Student: Which surface of the transcription elongation factor GreA does this minibinder cover?

Target: MSTNYLTEEKLAEIKSQLNKLIDVERPQVLEELKYARSLGDLSENADYDSAKMRQEQLEKKISELEAILKNYEIIGKEGKKGGEDQKVVKIGSKVRVFHSLSNKEYTYEILGSLDADPAQFKISNESPIAKAILGKPVGGTHTVEGMRKSCYVKILEIF

Starting binder: GEYEEYIPKGDGYIPRSEAEDIVFIYMPLVAPNHEAEFELEENVYLRIIVHPDRITYAIIDKNKPEYEEYELEGYKR

Predicted structure:
Amino acid sequence: MSTNYLTEEKLAEIKSQLNKLIDVERPQVLEELKYARSLGDLSENADYDSAKMRQEQLEKKISELEAILKNYEIIGKEGKKGGEDQKVVKIGSKVRVFHSLSNKEYTYEILGSLDADPAQFKISNESPIAKAILGKPVGGTHTVEGMRKSCYVKILEIF
Amino acid sequence: GEYEEYIPKGDGYIPRSEAEDIVFIYMPLVAPNHEAEFELEENVYLRIIVHPDRITYAIIDKNKPEYEEYELEGYKR
């Protein structure tokens, strides 16, 4: 079970969605099942079949959200030791890097996969770029793994 | 063959090798088992999908109903 890294906004969204499923949708589905059963023969009851499918999808979604809530970390919550801490790239960091393949600088925000949007330079902590720079200080040159061509990034600035 | 193939891009074409150079720039931003679309020009996007064992991509024109998907050449696992 992997840890989910969430912003506070995403956490609140997940909790709200879960509450709605449990407090509103689950009772509705139970009512639909109860009504369908009151109509008699269950073996050929399309209303019962539809309600049952909705129940299965609902419970799957509830289970998924509950699993996220059992094992998550808020981005930026970790404190680190040391009197004079060297700034290193972490989940939640905004970093400026130089890319060898494009010969350009890019600025990324490193987030969990649920918040990632690579087109807006919000990259998942699981992306090849993020894996190359997480835990590293400014000034290093690091190989990006999984590339057919040699690709190196240099950390220029951590905000 | 694979080496001289051209791909539709907007109202014109782009060599497949040139498209794949662009894929190499953007693919490191996409997590394993995820996909993303990157705008190349107005209404024309590069979709990259990172599968467990390969990478595929497509050039998608929002003004056209069809597109072809390609496997990134030379990529292993």

Tutor: It covers a largely hydrophobic patch including GreA's Tyr108, Pro118, Phe121, Ile123 and Ile129, and a loop carrying Met147, Arg148 and Lys149. All structures and outcomes here are computational predictions of each variant's interface, not measurements. Each design is compared with the parent sequence, the best so far.

Student: Take binder phenylalanine 24 to tryptophan, alanine 31 to leucine and alanine 36 to methionine. On the target, Phe24 grazes Leu101 and Met147, Ala31 meets Glu126, and Ala36 meets Pro118.

Tutor: The design ranks far lower, with no reliable placement on GreA. All three side chains grow, so crowding is plausible.

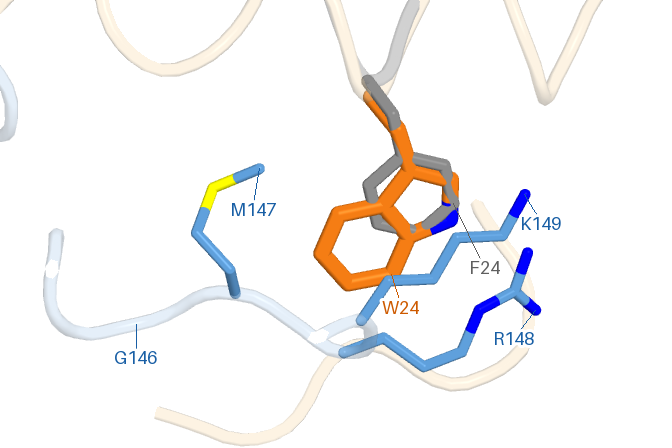
Phenylalanine 24 to tryptophan, overlaid on the parent's pose near target Met147 and Arg148, with the old side chain gray, the new orange and target residues blue. Throughout, dashed lines are the polar contacts of just the one model drawn; the discussion ignores those that don't recur across predictions.

Student: What about valine 30 to isoleucine? This loop residue only brushes target Ser127 and Pro128.

Tutor: It ranks higher and becomes the parent sequence. Ile30 reaches target Pro118, and binder Leu29 gains target Ile129. The extra carbon probably improves the hydrophobic fit.

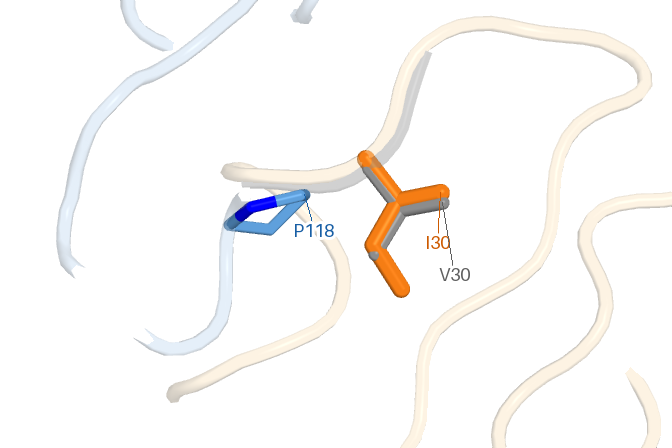
Valine 30 to isoleucine, with target Pro118.

Student: And proline 28 to glutamine, alanine 31 to asparagine and lysine 76 to serine? Pro28 lies against target Ile129 and Met147, Ala31 against Glu126, and Lys76 skims Gly146.

Tutor: That ranks much worse, and its binding position is uncertain. Polar glutamine may suit the hydrophobic site poorly, though its effect isn't isolated.

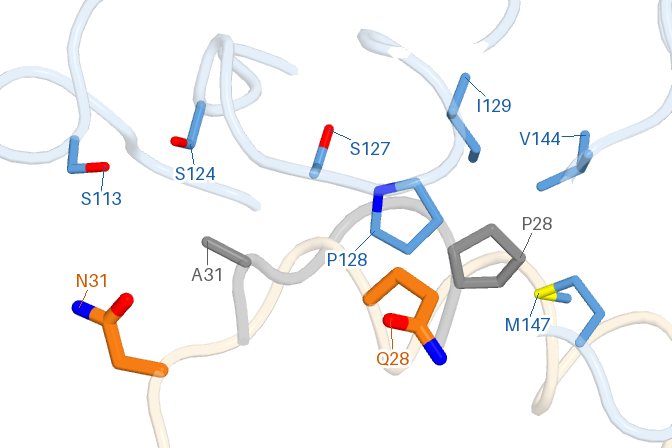
Proline 28 to glutamine and alanine 31 to asparagine, near target Ser124, Ile129 and Met147.

Student: Consider phenylalanine 24 to methionine, leucine 29 to methionine and alanine 31 to glycine. Phe24 now touches target Lys149; Leu29 touches Tyr108, Phe121, Ile123 and Ile129; Ala31 touches Glu126.

Tutor: These are expected to enhance affinity, and all carry forward. Met24 spans target Met147, Arg148 and Lys149, Met29 trades Ile129 for Pro118, and Gly31 makes little contact. Binder Glu73 gains a backbone hydrogen bond to Arg148, while binder Met27 leaves Met147. Flexible methionines may fit better, but the credit belongs to the set.

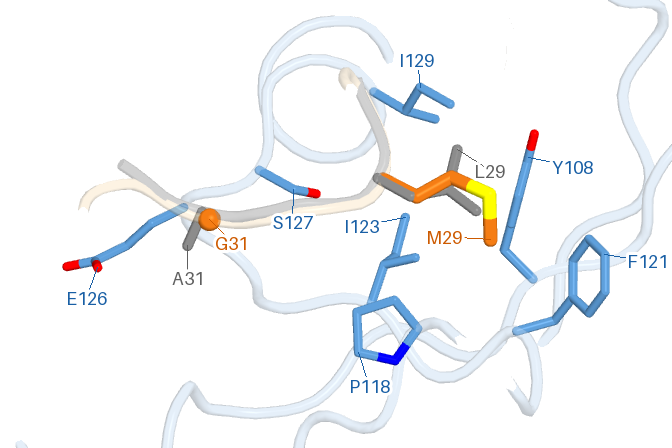
Leucine 29 to methionine and alanine 31 to glycine, with target Tyr108, Phe121 and Glu126.

Student: Given that bond to target Arg148, what does glutamate 73 to tyrosine do?

Tutor: The ranking is essentially unchanged, so the parent sequence stays. Tyr73 keeps the bond, presumably because a backbone contact depends little on the side chain.

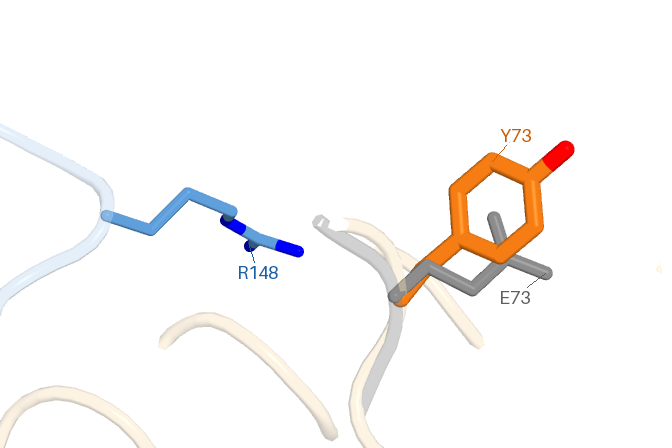
Glutamate 73 to tyrosine, with target Arg148.

Student: How about proline 28 to tyrosine? This helix residue nestles against target Pro128, Ile129 and Met147, with a hydrogen bond between its backbone and Ile129's.

Tutor: It ranks far lower, without a dependable pose. The aromatic ring is probably too bulky there.

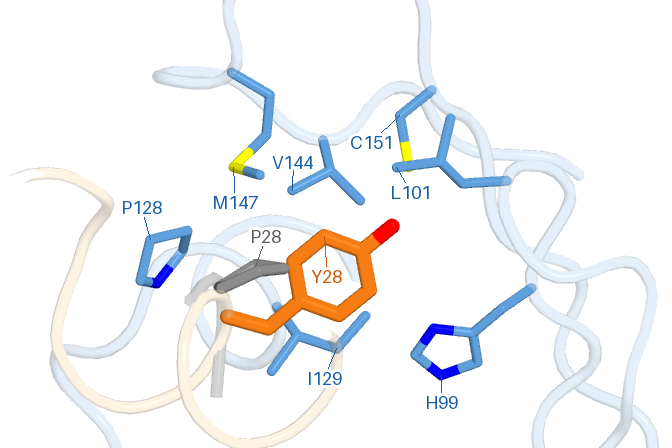
Proline 28 to tyrosine, among target Pro128, Ile129 and Met147.

Student: In the same helix, Ile25 rests on target Ser102. What of isoleucine 25 to serine?

Tutor: That is expected to reduce affinity sharply, and no convincing complex emerges. Although its partner is polar, this position seems to need a substantial nonpolar side chain.

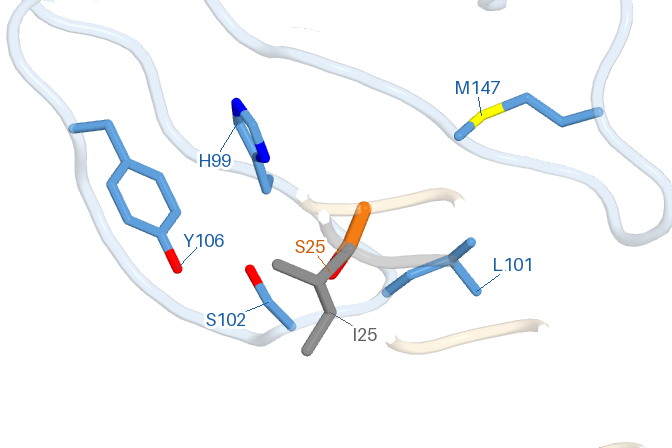
Isoleucine 25 to serine, near target Leu101 and Ser102.

Student: And proline 32 to histidine, in the loop against target Glu126?

Tutor: The design ranks much worse and cannot be placed reliably. Proline's rigidity may hold that loop in shape.

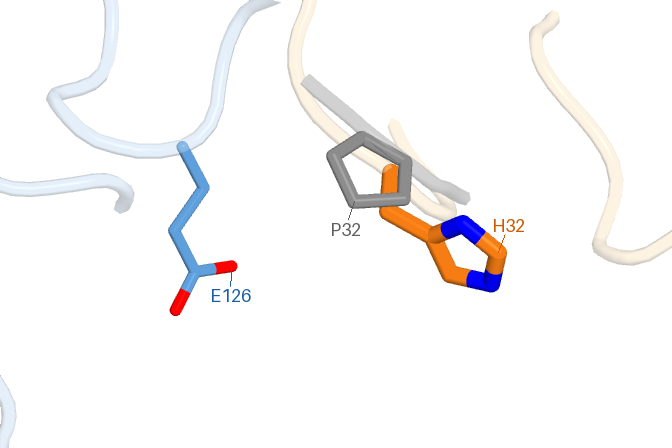
Proline 32 to histidine, with target Glu126.

Student: Suppose we combine methionine 24 to tyrosine, proline 32 to lysine and glycine 74 to aspartate. Met24 contacts target Met147 through Lys149, Pro32 contacts Glu126, and Gly74 grazes Arg148.

Tutor: It ranks far lower, with the pose unresolved. Losing Pro32 might suffice, given the histidine result, though the other changes could contribute.

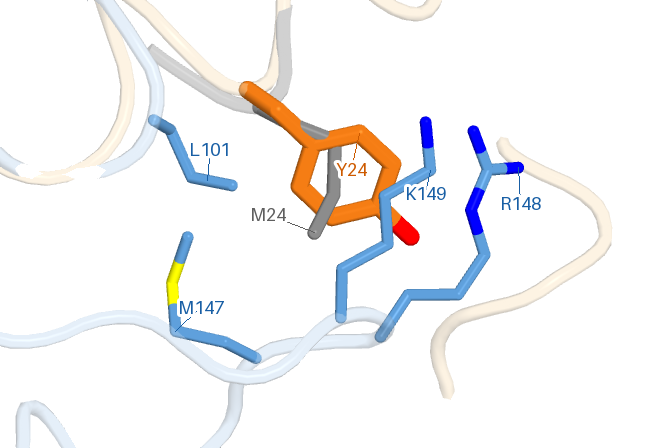
Methionine 24 to tyrosine, overlaid on the parent's pose beside target Met147, Arg148 and Lys149.

Student: What about methionine 24 to aspartate, facing that same target loop?

Tutor: This ranks better and is the new parent sequence. Asp24 forms salt bridges with target Arg148 and Lys149, so matching their positive charge likely outweighs the lost packing. Arg148 also gains a backbone hydrogen bond from binder Glu20 and contact with binder Leu72.

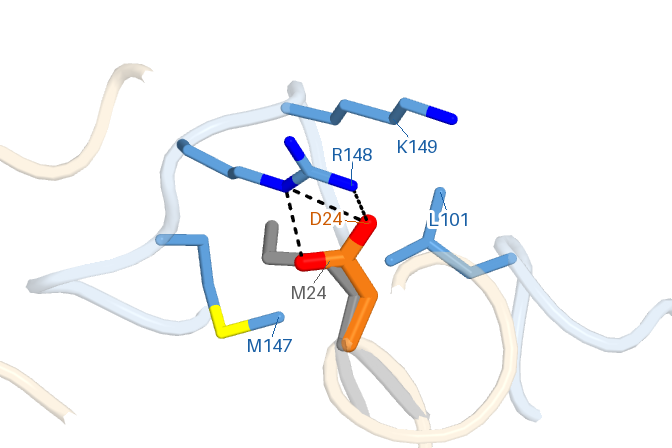
Methionine 24 to aspartate, with target Arg148 and Lys149.

Student: Take aspartate 24 to glutamate, tyrosine 26 to proline and proline 28 to methionine. Asp24 holds those bridges, Tyr26 has no lasting target contact, and Pro28 sits by target Pro128, Ile129 and Met147.

Tutor: The design ranks lower. Met28 adds target Cys151, but Glu24 bridges only to Arg148, and binder Glu20 loses its backbone bond. Poorer charge pairing or helix strain from Pro26 could be responsible.

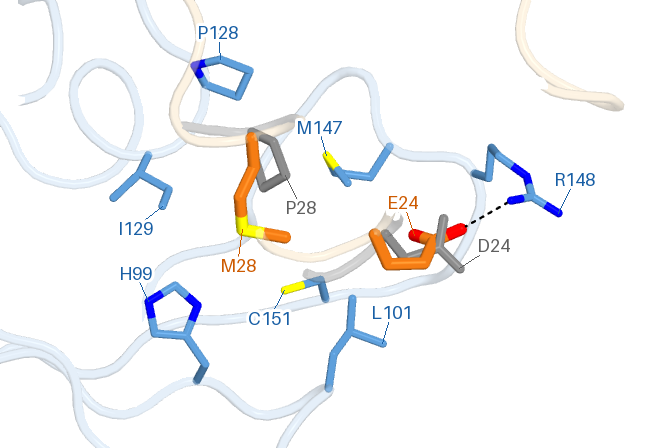
Proline 28 to methionine and aspartate 24 to glutamate, near target Ile129, Arg148 and Cys151.

Student: And aspartate 24 to tyrosine alone, opposite target Arg148 and Lys149?

Tutor: It ranks far worse, with no trustworthy pose. Removing the charge while adding a bulky ring probably explains that.

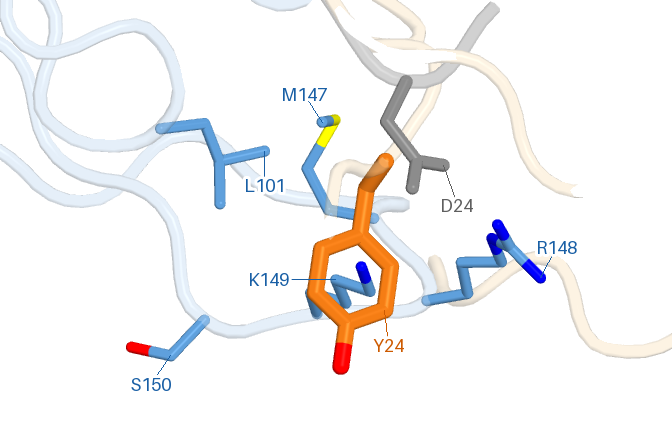
Aspartate 24 to tyrosine, overlaid on the parent's pose by target Arg148 and Lys149.

Student: Phe38, on a binder strand, covers target Pro118 and Ala119. How does phenylalanine 38 to serine fare?

Tutor: It is expected to reduce affinity greatly, and the binder's placement becomes uncertain. Serine is likely too small and polar to replace the ring.

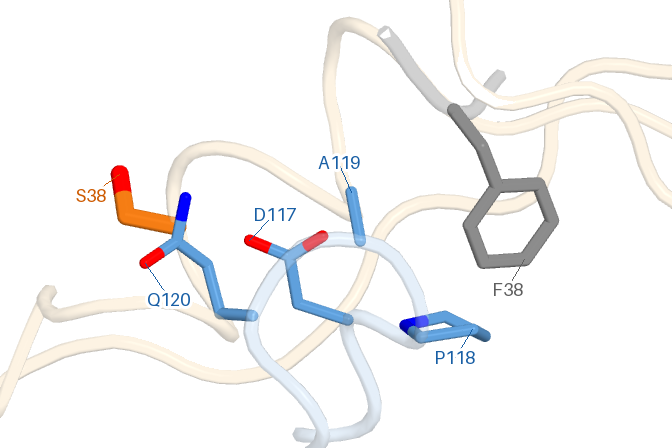
Phenylalanine 38 to serine, overlaid on the parent's pose by target Pro118 and Ala119.

Student: What about isoleucine 25 to leucine, proline 32 to aspartate and leucine 72 to glutamate? They touch target Ser102, Glu126 and Arg148, respectively.

Tutor: Together they rank worse. Leu25 adds target Leu101 and Glu72 bridges to Arg148, but Asp32 leaves Glu126, and binder Glu20 and Glu73 lose their backbone bonds. Repulsion between Asp32 and Glu126 may contribute.

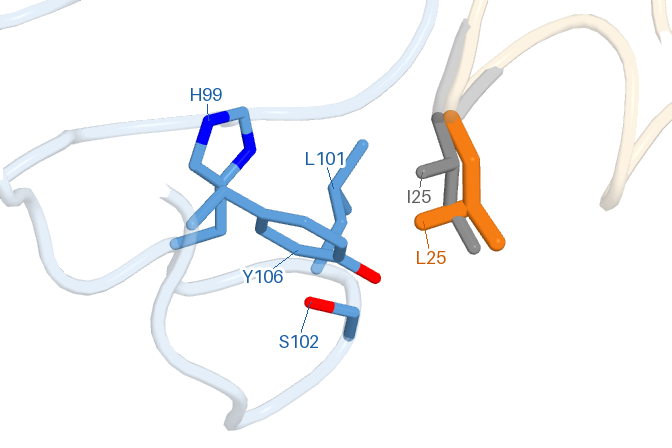
Isoleucine 25 to leucine, with target Leu101 and Ser102.

Student: And isoleucine 25 to lysine, alanine 36 to phenylalanine and leucine 72 to aspartate? Their target partners are Ser102, Pro118 and Arg148.

Tutor: That ranks much lower. Phe36 adds target Ala116 and Asp72 bridges to Arg148, yet Lys25 makes no stable contact, and binder Pro28 and Ile30 lose target Pro128 and Pro118. Lost nonpolar packing may outweigh the gains.

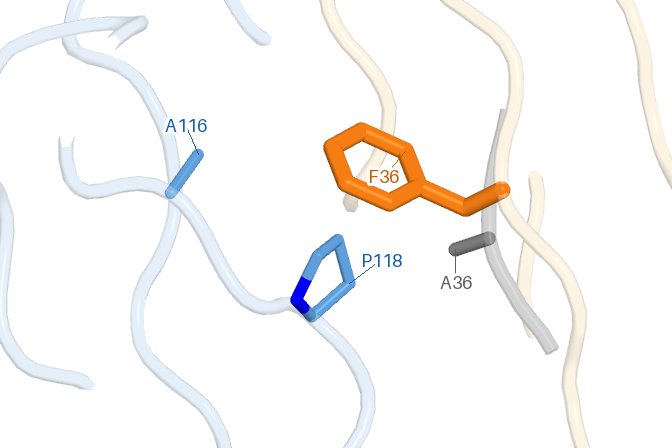
Alanine 36 to phenylalanine, with target Ala116 and Pro118.

Student: Consider glycine 12 to glutamate, aspartate 24 to glutamate and glutamate 73 to proline. Gly12 has no regular partner, Asp24 pairs with target Arg148 and Lys149, and Glu73 bonds to Arg148.

Tutor: This ranks lower. Glu12 stays off the target and Pro73 keeps the backbone bond, but binder Glu20 loses its own. Glu24 swaps the Lys149 bridge for a hydrogen bond to that residue's backbone, hinting that shorter aspartate fits better.

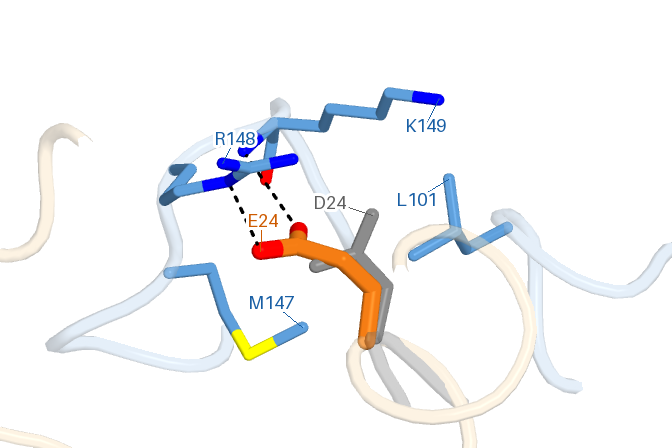
Aspartate 24 to glutamate, with target Arg148 and Lys149.

Student: What of glutamate 20 to leucine, tyrosine 26 to glutamine and glycine 31 to aspartate? Glu20 has a salt bridge and backbone bond to target Arg148, Tyr26 lacks a steady partner, and Gly31 skims Glu126 and Ser127.

Tutor: The design ranks far worse. Asp31 hydrogen-bonds to target Ser113 and Ser124, but Leu20 merely leans on Arg148, Gln26 adds no contact, and binder Pro28 loses packing against Pro128 and Ile129. The lost charge or disturbed fit could explain it.

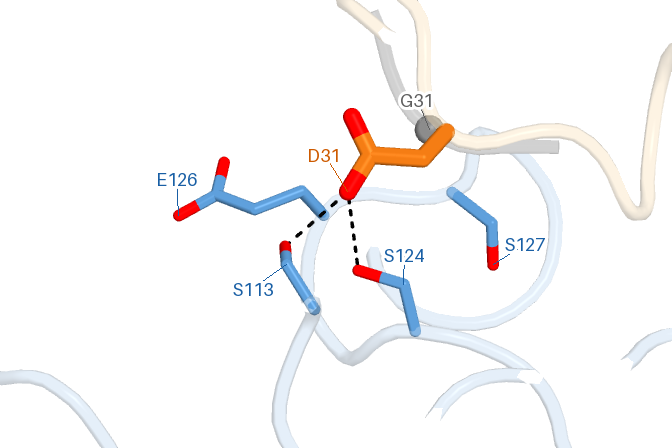
Glycine 31 to aspartate, with target Ser113 and Ser124.

Student: How about aspartate 21 to glutamate, aspartate 24 to phenylalanine and methionine 29 to leucine? Both aspartates bridge to target Lys149, Asp24 also to Arg148, and Met29 touches Tyr108, Pro118, Phe121 and Ile123.

Tutor: It ranks much lower. Glu21 keeps its bridge, but Phe24 offers only packing, Leu29 misses Pro118, and binder Glu20 loses its bonds to Arg148. Lost charge pairing is a likely cause.

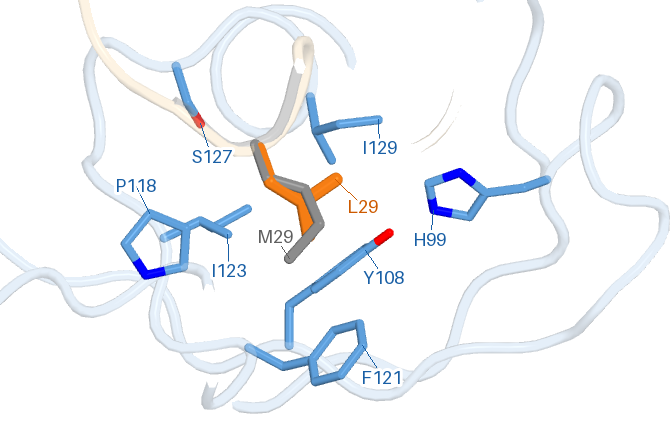
Methionine 29 to leucine, among target Tyr108, Pro118 and Phe121.

Student: And glutamate 20 to aspartate, proline 28 to methionine and methionine 29 to leucine? These meet target Arg148, the Ile129 site and the Phe121 patch, respectively.

Tutor: They are expected to reduce affinity. Asp20 touches Arg148 without bonding, Met28 trades target Pro128 for His99 and Cys151, and Leu29 misses Pro118. Binder Asp24 also loses its Lys149 bridge, so weaker charge pairing may again matter.

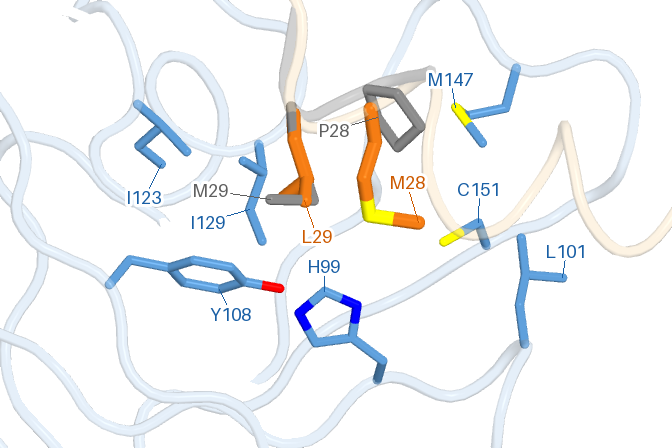
Proline 28 to methionine and methionine 29 to leucine, near target His99, Tyr108 and Ile129.

Student: Which design is best overall?

Tutor: The one with Asp24, Met29, Ile30 and Gly31. It ranks far higher than the start, with a confidently predicted interface.

Its sequence: GEYEEYIPKGDGYIPRSEAEDIVDIYMPMIGPNHEAEFELEENVYLRIIVHPDRITYAIIDKNKPEYEEYELEGYKR

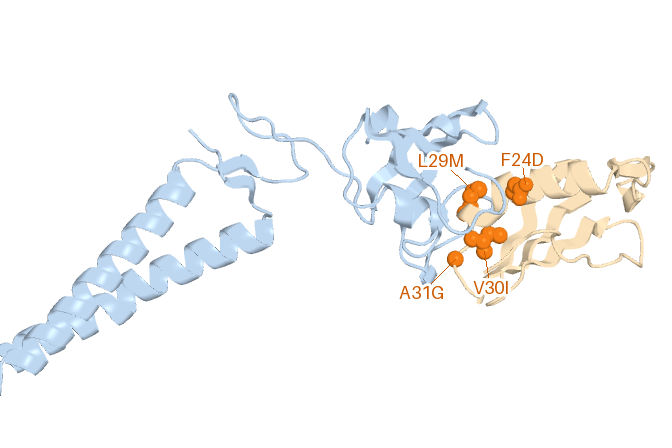
The whole complex, with GreA pale blue, the binder pale orange and side chains differing from the start as orange spheres.

Student: So what does GreA want from a binder?

Tutor: The predictions favor acidic residues facing target Arg148 and Lys149: binder Glu20, Asp21 and especially Asp24. They also favor fitted nonpolar packing, with binder Ile25 on target Ser102, Pro28 on Ile129 and Met147, Met29 on the Phe121 patch, and Ile30 and Phe38 around Pro118. Binder Pro32 is best kept beside target Glu126.

They disfavor aromatic rings at binder positions 24 and 28, and serine at 25 or 38. Small residues at 31 and 36 look safer too, though that evidence comes only from combined changes.